Mutating a minibinder against CoA pyrophosphatase

The starting design is a 68-residue, four-helix minibinder that rests its first three helices against CoA pyrophosphatase from Pseudomonadota. All structures and binding effects here are a prediction model's estimates, plausible but never measured.

Target: MVRGDAHMPAAVLVPLVLRDDAASVLLTRRTDHLHHHPGQISFPGGRVEKGDASPVATALRETQEEIGLGADRVELIGALPDYFTGTGFRVTPVVGLVHPPFELTLDTFEVAEAFEVPLSHFLDPANHLRHSLEIEGRTRHFHAMPYGDYYIWGATAGMLMSLYRVMTEVDPVRS

Starting binder: MRQVLAFLASFYSRASSSTKREVIAILKLIARLFRRSRSFYKRINGDASDDEFEEFYRELLELIREFQ

Here is the predicted structure of the unmutated complex.
């Protein structure tokens, strides 16, 4: 790893699950025994590796590894703008539709659970909290979108805000 | 991606009123992402030609118009 690099490339899958009565977002929770970010809510994903042909390949590979959801179950529909984390990553959020039925096989060493949150929860601005935190004497702002006992914040909430902004643009689609 | 519009149209026809609104929002999302990332869409559709890209986009816009 070369020190001083501005941002390390990463990718996540933003999985939109289309169920008969609602659309939802599929998310993961990290296991509690992990040293960094125990119990944190995130999209399936990770760092771009040497063998990945694209950020799409990264997102799909990591999704298969973490939750056992195969690329054949995912209909890719596009990518949100890159998200730059405070921890030095440049994340490409790849949006995909997931069609039930499907089965998951979690990597239980890294992933404690996978769960779904209604898309409507993230599209309701009443659920978009903005917080601040002091880090090394500096004020940092971040979004949070709590859902029941799940505290969705940080980069995950930031990318969900990006999804919300794109989905709720009033601008007419230009030809 | 060739089947995504047919799937969403079918899903729309059987969905509740609130879910119908979500389908429209997803169609608009696809259109907005499509406009922003033309090369991404061409790659995921097997390096689709510019003509195939434009045909898909026109079909997508027509579906949005029909459902609104």
């Amino acid at each position: 790893m070369v020190r001083g690099d501005a941002h390390m490339p990463a990718a996540v899958l933003v999985p939109l699950v289309l169920r008969d009565d609602a659309a939802s977002v599929l998310l993961t929770r990290r296991t509690d025994h992990l040293h960094h970010h125990p119990g944190q809510i995130s999209f399936p994903g990770g760092r771009v590796e040497k063998g990945d042909a694209s950020p799409v390949a990264t997102a799909l590979r990591e999704t298969q590894e973490e939750i056992g959801l195969g690329a054949d179950r995912v209909e890719l529909i596009g990518a949100l703008p890159d998200y730059f984390t405070g921890t030095g990553f440049r994340v490409t959020p790849v949006v995909g539709l997931v069609h039930p039925p499907f089965e998951l096989t979690l990597d239980t060493f890294e992933v404690a659970e996978a769960f779904e949150v209604p898309l409507s929860h993230f599209l309701d601005p009443a659920n978009h909290l903005r917080h601040s935190l002091e880090i090394e004497g500096r004020t940092r702002h971040f979004h949070a979108m709590p859902y029941g006992d799940y505290y969705i914040w940080g980069a995950t909430a930031g990318m969900l805000m990006s999804l919300y902004r794109v989905m709720t643009e009033v601008d007419p689609v230009r030809s | 991606m060739r089947q995504v519009l047919a799937f969403l149209a079918s899903f729309y026809s059987r969905a509740s009123s609130s879910t119908k609104r979500e389908v429209i929002a997803i169609l608009k999302l696809i259109a907005r992402l499509f406009r922003r990332s033309r090369s991404f869409y061409k790659r995921i559709n097997g390096d689709a030609s510019d003509d195939e890209f434009e045909e898909f986009y026109r079909e997508l816009l027509e579906l949005i118009r029909e459902f609104q």

Binder helix 2 lays L29, I30 and L33 on a hydrophobic patch around target I77, V95 and M167. Helix 1 reaches target L18 to D20, while helix 3 covers target L76 to G78. Each design is made from the incumbent, the best so far, and its mutations carry forward only if it takes over.

Problem. Binder L29 touches target I77, L163, V166 and M167, and binder F40 touches target V56 and G78. How does L29I/F40L look for binding?

Solution. Poor; predicted binding deteriorates sharply. No reliable bound arrangement emerges, so contacts cannot show which mutation is responsible.

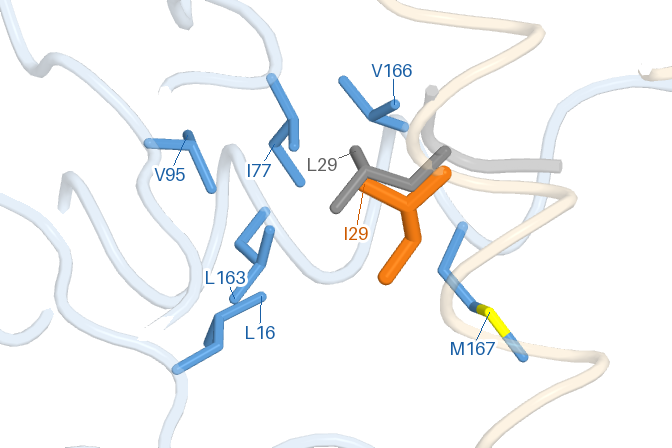
L29I, with the old side chain gray and the new one orange, near target I77, L163 and M167 in blue. In every panel, a dashed line is a polar contact in that particular model; the text follows the consensus of the predictions, so the two can differ.

Problem. Binder F11 lies against target R19 and D20, and binder L33 against target I77, G78, L80 and V95. Weaker or stronger: the binder with F11R/L33M?

Solution. Weaker, by prediction. R11 hydrogen-bonds to the target backbone, M33 exchanges target L80 for A79, and binder R14 loses its salt bridge. The new bonds may not repay the lost aromatic packing, though neither mutation is tested alone.

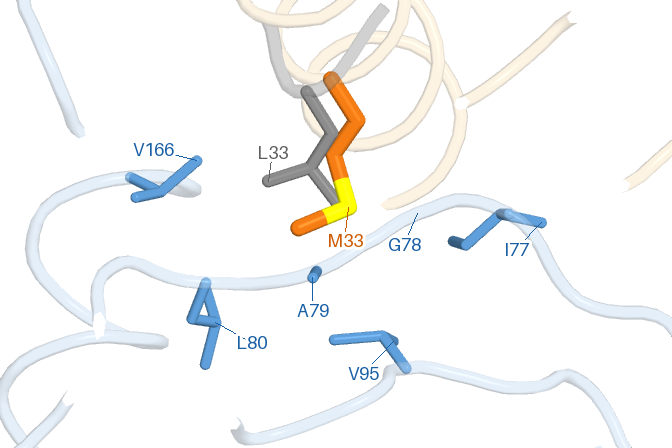
L33M beside target I77 to L80 and V95.

Problem. Binder R32 bonds to the backbone of target V166, M167 and E169, next to binder L33 on the hydrophobic patch. Does R32Y/L33I impair binding?

Solution. No; predicted binding is left intact. Y32 meets target P81, V166 and V170, while I33 covers target I77 to A79. New packing perhaps offsets the lost hydrogen bonds.

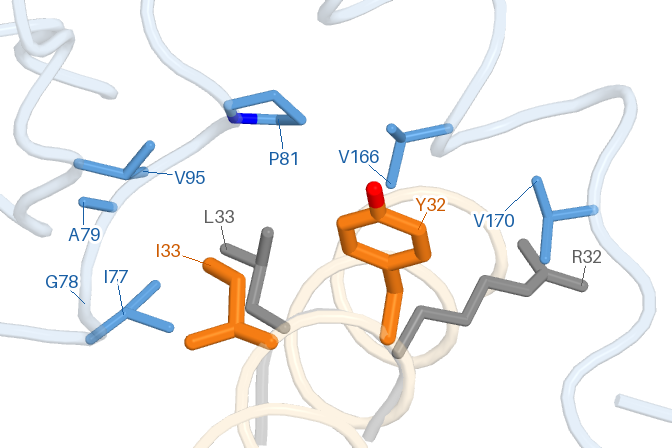
R32Y/L33I near target I77, P81, V166 and V170.

Problem. In binder helix 3, F40 touches target V56 and G78, while Y41 touches target I77 and G78 and bonds to the I77 backbone. How does F40N/Y41W look?

Solution. Unremarkable, with predicted binding about unchanged. N40 bonds to the backbone of target A79, and W41 makes no lasting contact, suggesting that the tyrosine's bond is dispensable.

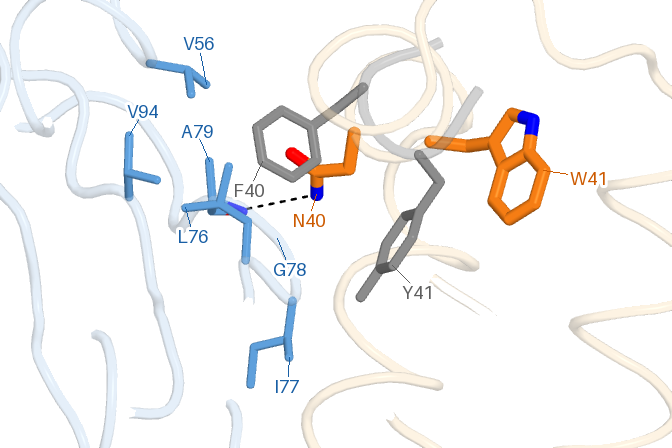
F40N/Y41W near target V56 and I77 to A79.

Problem. Binder R14 and R36 form salt bridges with target D20 and E169, respectively. Weaker or stronger: the binder with R14Y/R36T?

Solution. Neither, in the model. Both positions lose steady contact with the target. These bridges probably add little, as is common where water competes for the charges.

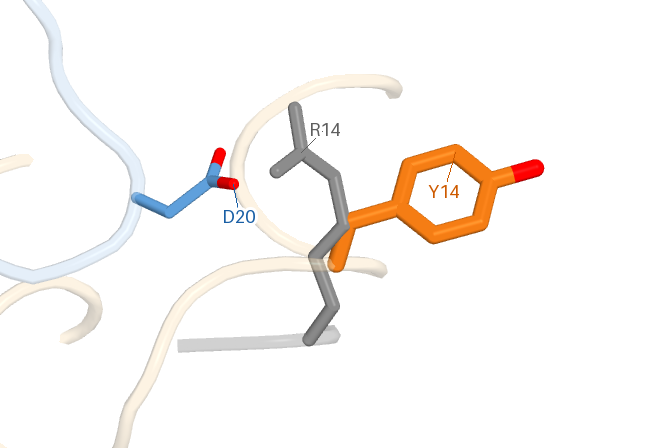
R14Y near target D20.

Problem. Binder R32, within helix 2, holds the target backbone around V166 to E169. Does R32P impair binding?

Solution. Yes, predicted binding is severely impaired, and the binder cannot be placed reliably. Proline lacks the amide hydrogen a helix needs, so it probably distorts this central helix.

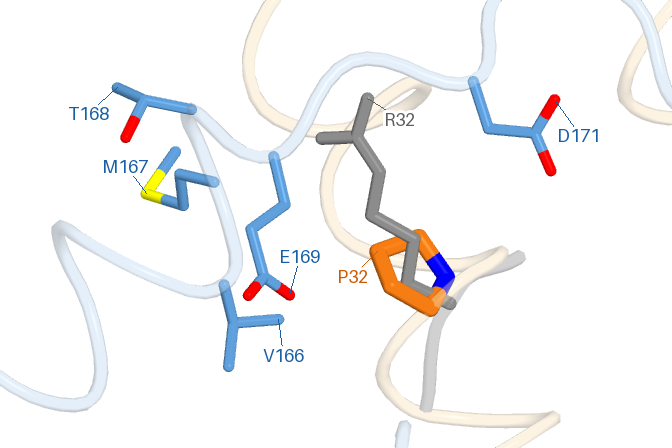
R32P near target V166 to E169.

Problem. Binder E22, in helix 2, bonds to the backbone of target A23, and binder L33 covers the patch at target I77 and V95. How does E22Q/L33N look?

Solution. Poor; computed binding deteriorates. Q22 keeps the bond and adds target L119. N33 bonds to the backbone of target A79 but packs only against G78, so lost hydrophobic contact may be the cost.

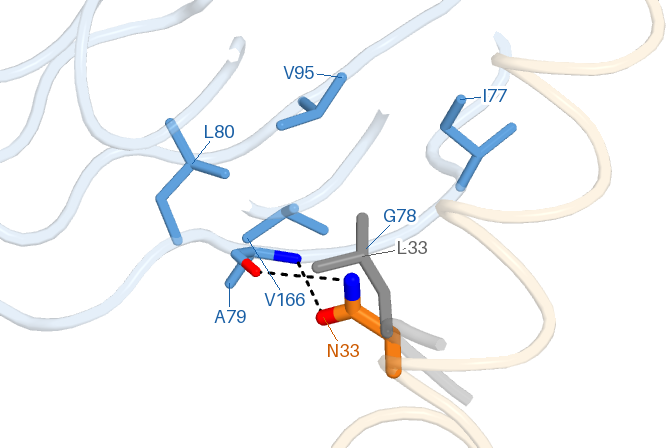
L33N beside target G78 and A79.

Problem. Binder L33 and F40 both cover target G78 and nearby nonpolar side chains. Weaker or stronger: the binder with L33N/F40R?

Solution. Much weaker, by prediction, with no trustworthy complex to inspect. Making both positions polar at once plausibly removes too much hydrophobic surface.

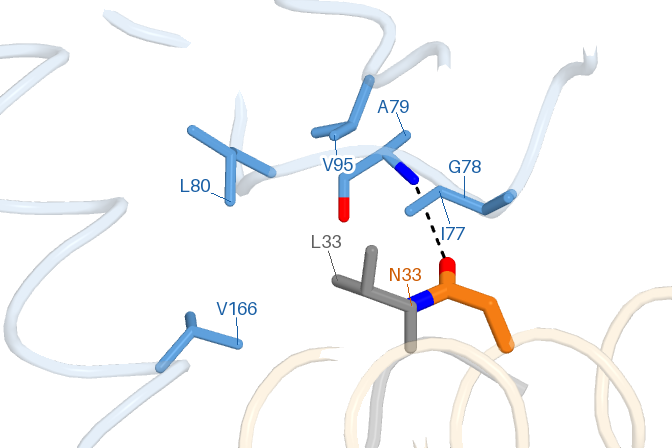
L33N near target I77, L80 and V95.

Problem. Binder T19, early in helix 2, touches target D21 and bonds to its backbone. Does T19V impair binding?

Solution. No, it improves predicted binding and becomes the incumbent. V19 still touches target D21 without the bond, and binder E22 and I26 gain packing against target A23 and L18, respectively. Replacing a hydroxyl with a methyl may seat this end of the helix better.

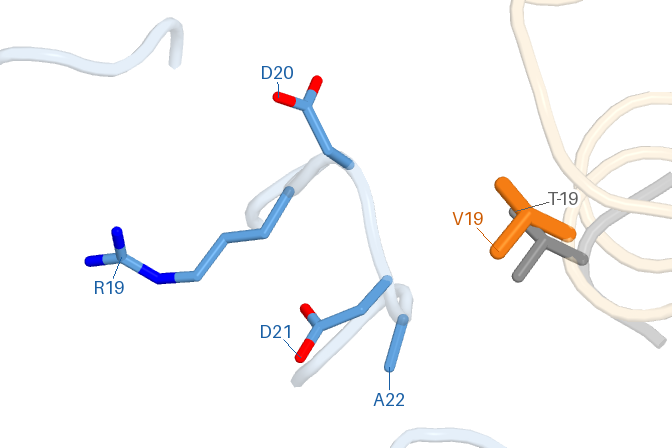
T19V beside target R19 to A22.

Problem. Binder V19 rests on target D21, while binder V23, a turn along, has no steady target contact. How does V19T/V23I look?

Solution. Poor; modelled binding deteriorates. T19 regains its backbone bond, I23 stays out of contact, and the packing just gained at target A23 and L18 disappears. This fits a preference for valine at 19, though I23 may contribute.

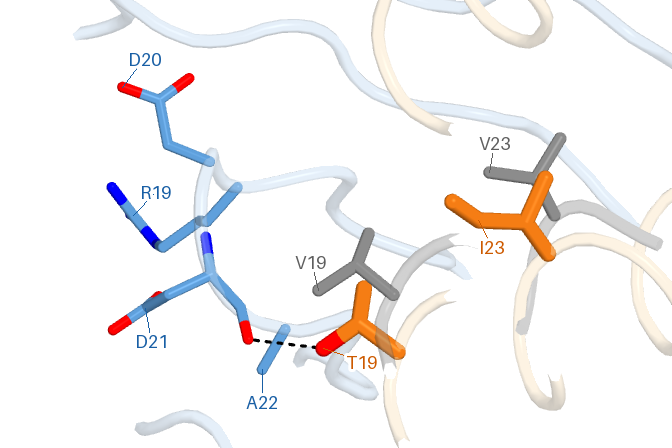
V19T/V23I with target R19 to A22.

Problem. Binder E22 touches target A23 and bonds to its backbone, while binder E52, in helix 4, is off the interface. Weaker or stronger: the binder with E22D/E52D?

Solution. Stronger, by prediction, so both mutations join the incumbent. D22 keeps the same contacts, D52 makes none, and binder K28 gains a salt bridge to target D171 and contact with P172. The shorter side chain at 22 might shift the helix, but the contacts leave the cause unclear.

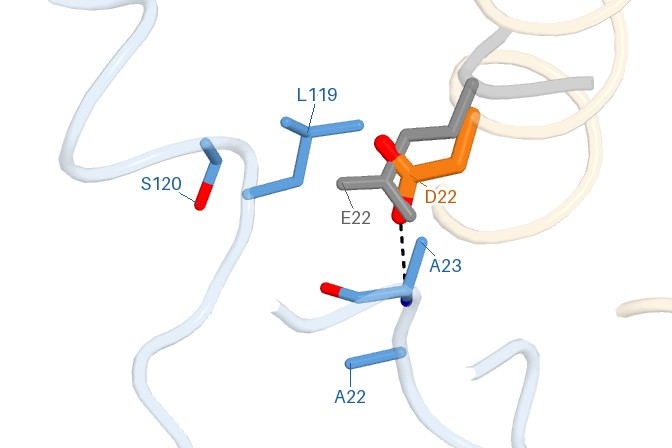
E22D near target A23 and L119.

Problem. Binder Q3, in helix 1, has no steady target partner, and binder L29 now touches target L163 and M167. Does Q3H/L29F impair binding?

Solution. Yes, predicted binding is impaired. Yet H3 bonds to target E75, and F29 adds target I77, L80, V95 and V166. The ring may crowd the patch, since binder L33 loses target V95, but its effect is not isolated.

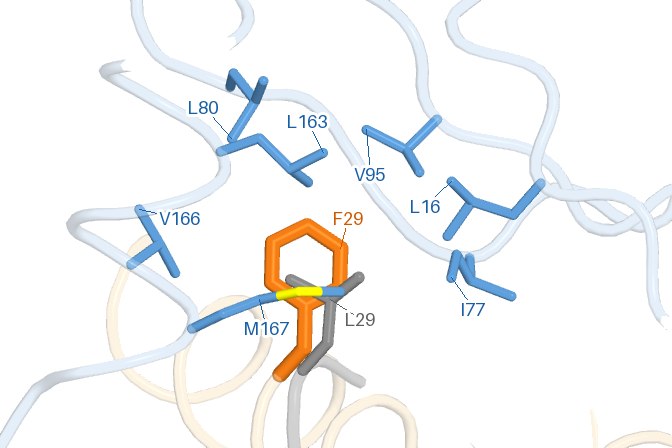
L29F among target I77, V95, L163 and M167.

Problem. Binder R32 now bonds to the backbone of target M167, E169 and V170, and binder L33 touches target G78 and V95. How does R32N/L33T look?

Solution. Promising: predicted binding improves, and this design becomes the incumbent. N32 bonds to the backbone of target V166 and V170 and touches P172. T33 bonds to the backbone of target A79 while resting on G78 and A79. Short polar side chains seem to suit this accessible backbone, though N33 made a similar bond in a losing design, and the credit belongs to the pair.

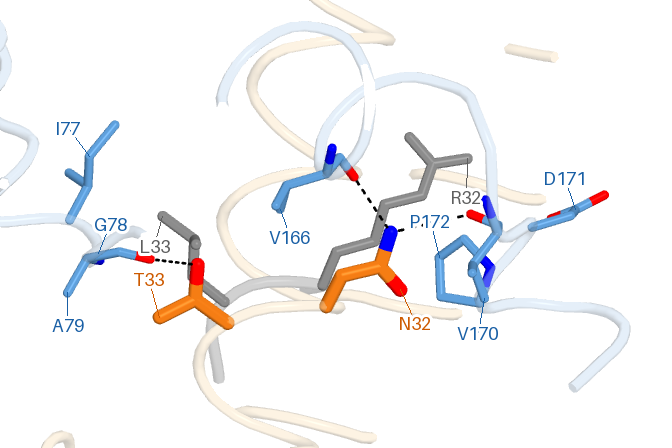
R32N/L33T near target G78, A79, V166 and V170.

Problem. Binder F7, in helix 1, lies on target L18, L97 and H99, while binder R43, in helix 3, has no lasting target contact. Weaker or stronger: the binder with F7Y/R43F?

Solution. Neither, as computed. Y7 keeps the same partners, suggesting that either ring serves. F43 reaches target S54 and V56 without evident benefit.

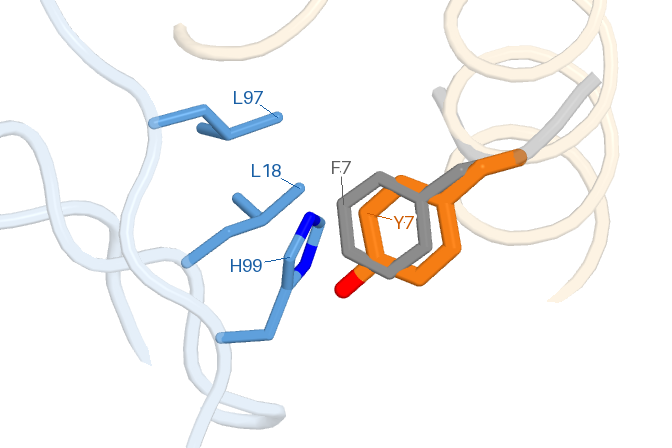
F7Y against target L18, L97 and H99.

Problem. Binder F11 covers target L18 to D20, and binder K28 touches target P172. Does F11L/K28S impair binding?

Solution. Yes, binding is expected to suffer. Both smaller residues merely graze the target. The lost packing probably outweighs new salt bridges from binder R35 and R36 to target E169.

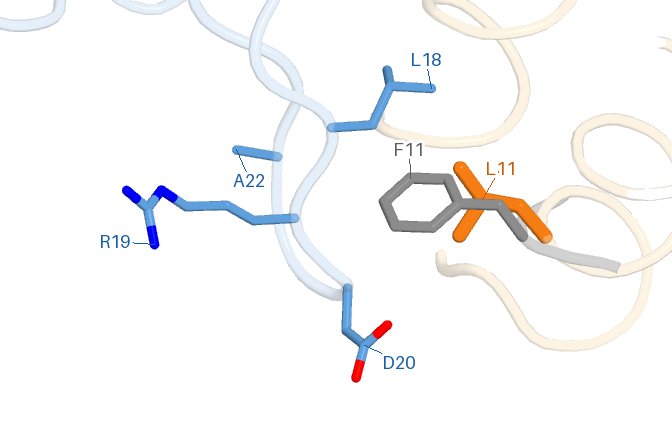
F11L near target L18, R19 and D20.

Problem. Binder A15, in a loop, brushes target D21, and binder F34, in helix 2, rests on target I77 and G78. How does A15H/F34Y look?

Solution. Poor; predicted binding deteriorates. H15 bonds to target D20, but Y34 loses steady contact, and binder I26 leaves target L16 and L119. The added bond apparently cannot make up for that packing, whichever mutation disturbs it.

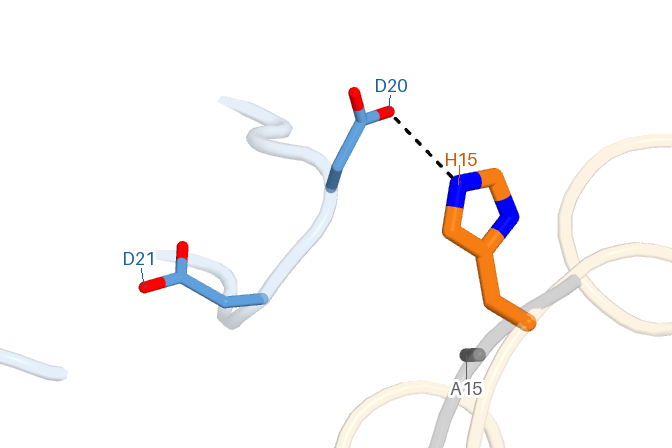
A15H near target D20 and D21.

The best design overall carries T19V/E22D/R32N/L33T/E52D. It is predicted to bind far better than the start, with a confidently modelled interface.

Final binder: MRQVLAFLASFYSRASSSVKRDVIAILKLIANTFRRSRSFYKRINGDASDDDFEEFYRELLELIREFQ

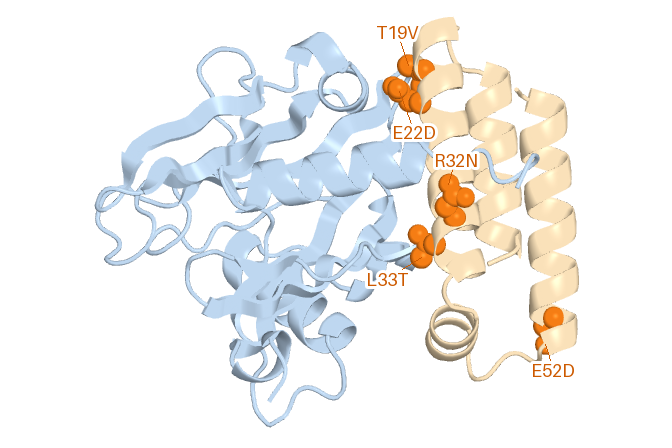
The final complex, with the target pale blue, the binder pale orange and side chains that differ from the start as orange spheres.

The predictions favor a binder whose helix 2 carries the interface, with hydrophobic I26, L29, I30 and F34 covering the surface around target L18, I77, V95 and M167. Beside them, aromatic rings at binder positions 7 and 11 suit target L18 and its surroundings. Valine is preferred to threonine at binder position 19. Short polar N32 and T33 are favored together for reaching the target backbone, and D22 is favored in company with D52.

The predictions argue against proline within helix 2 and against making binder positions 33 and 40 strongly polar together. On the less certain evidence of paired mutations, they also discourage reshaping L29 or giving up the ring of F11. Extra hydrogen bonds and salt bridges at the rim offer little predicted return when they come at the expense of packing.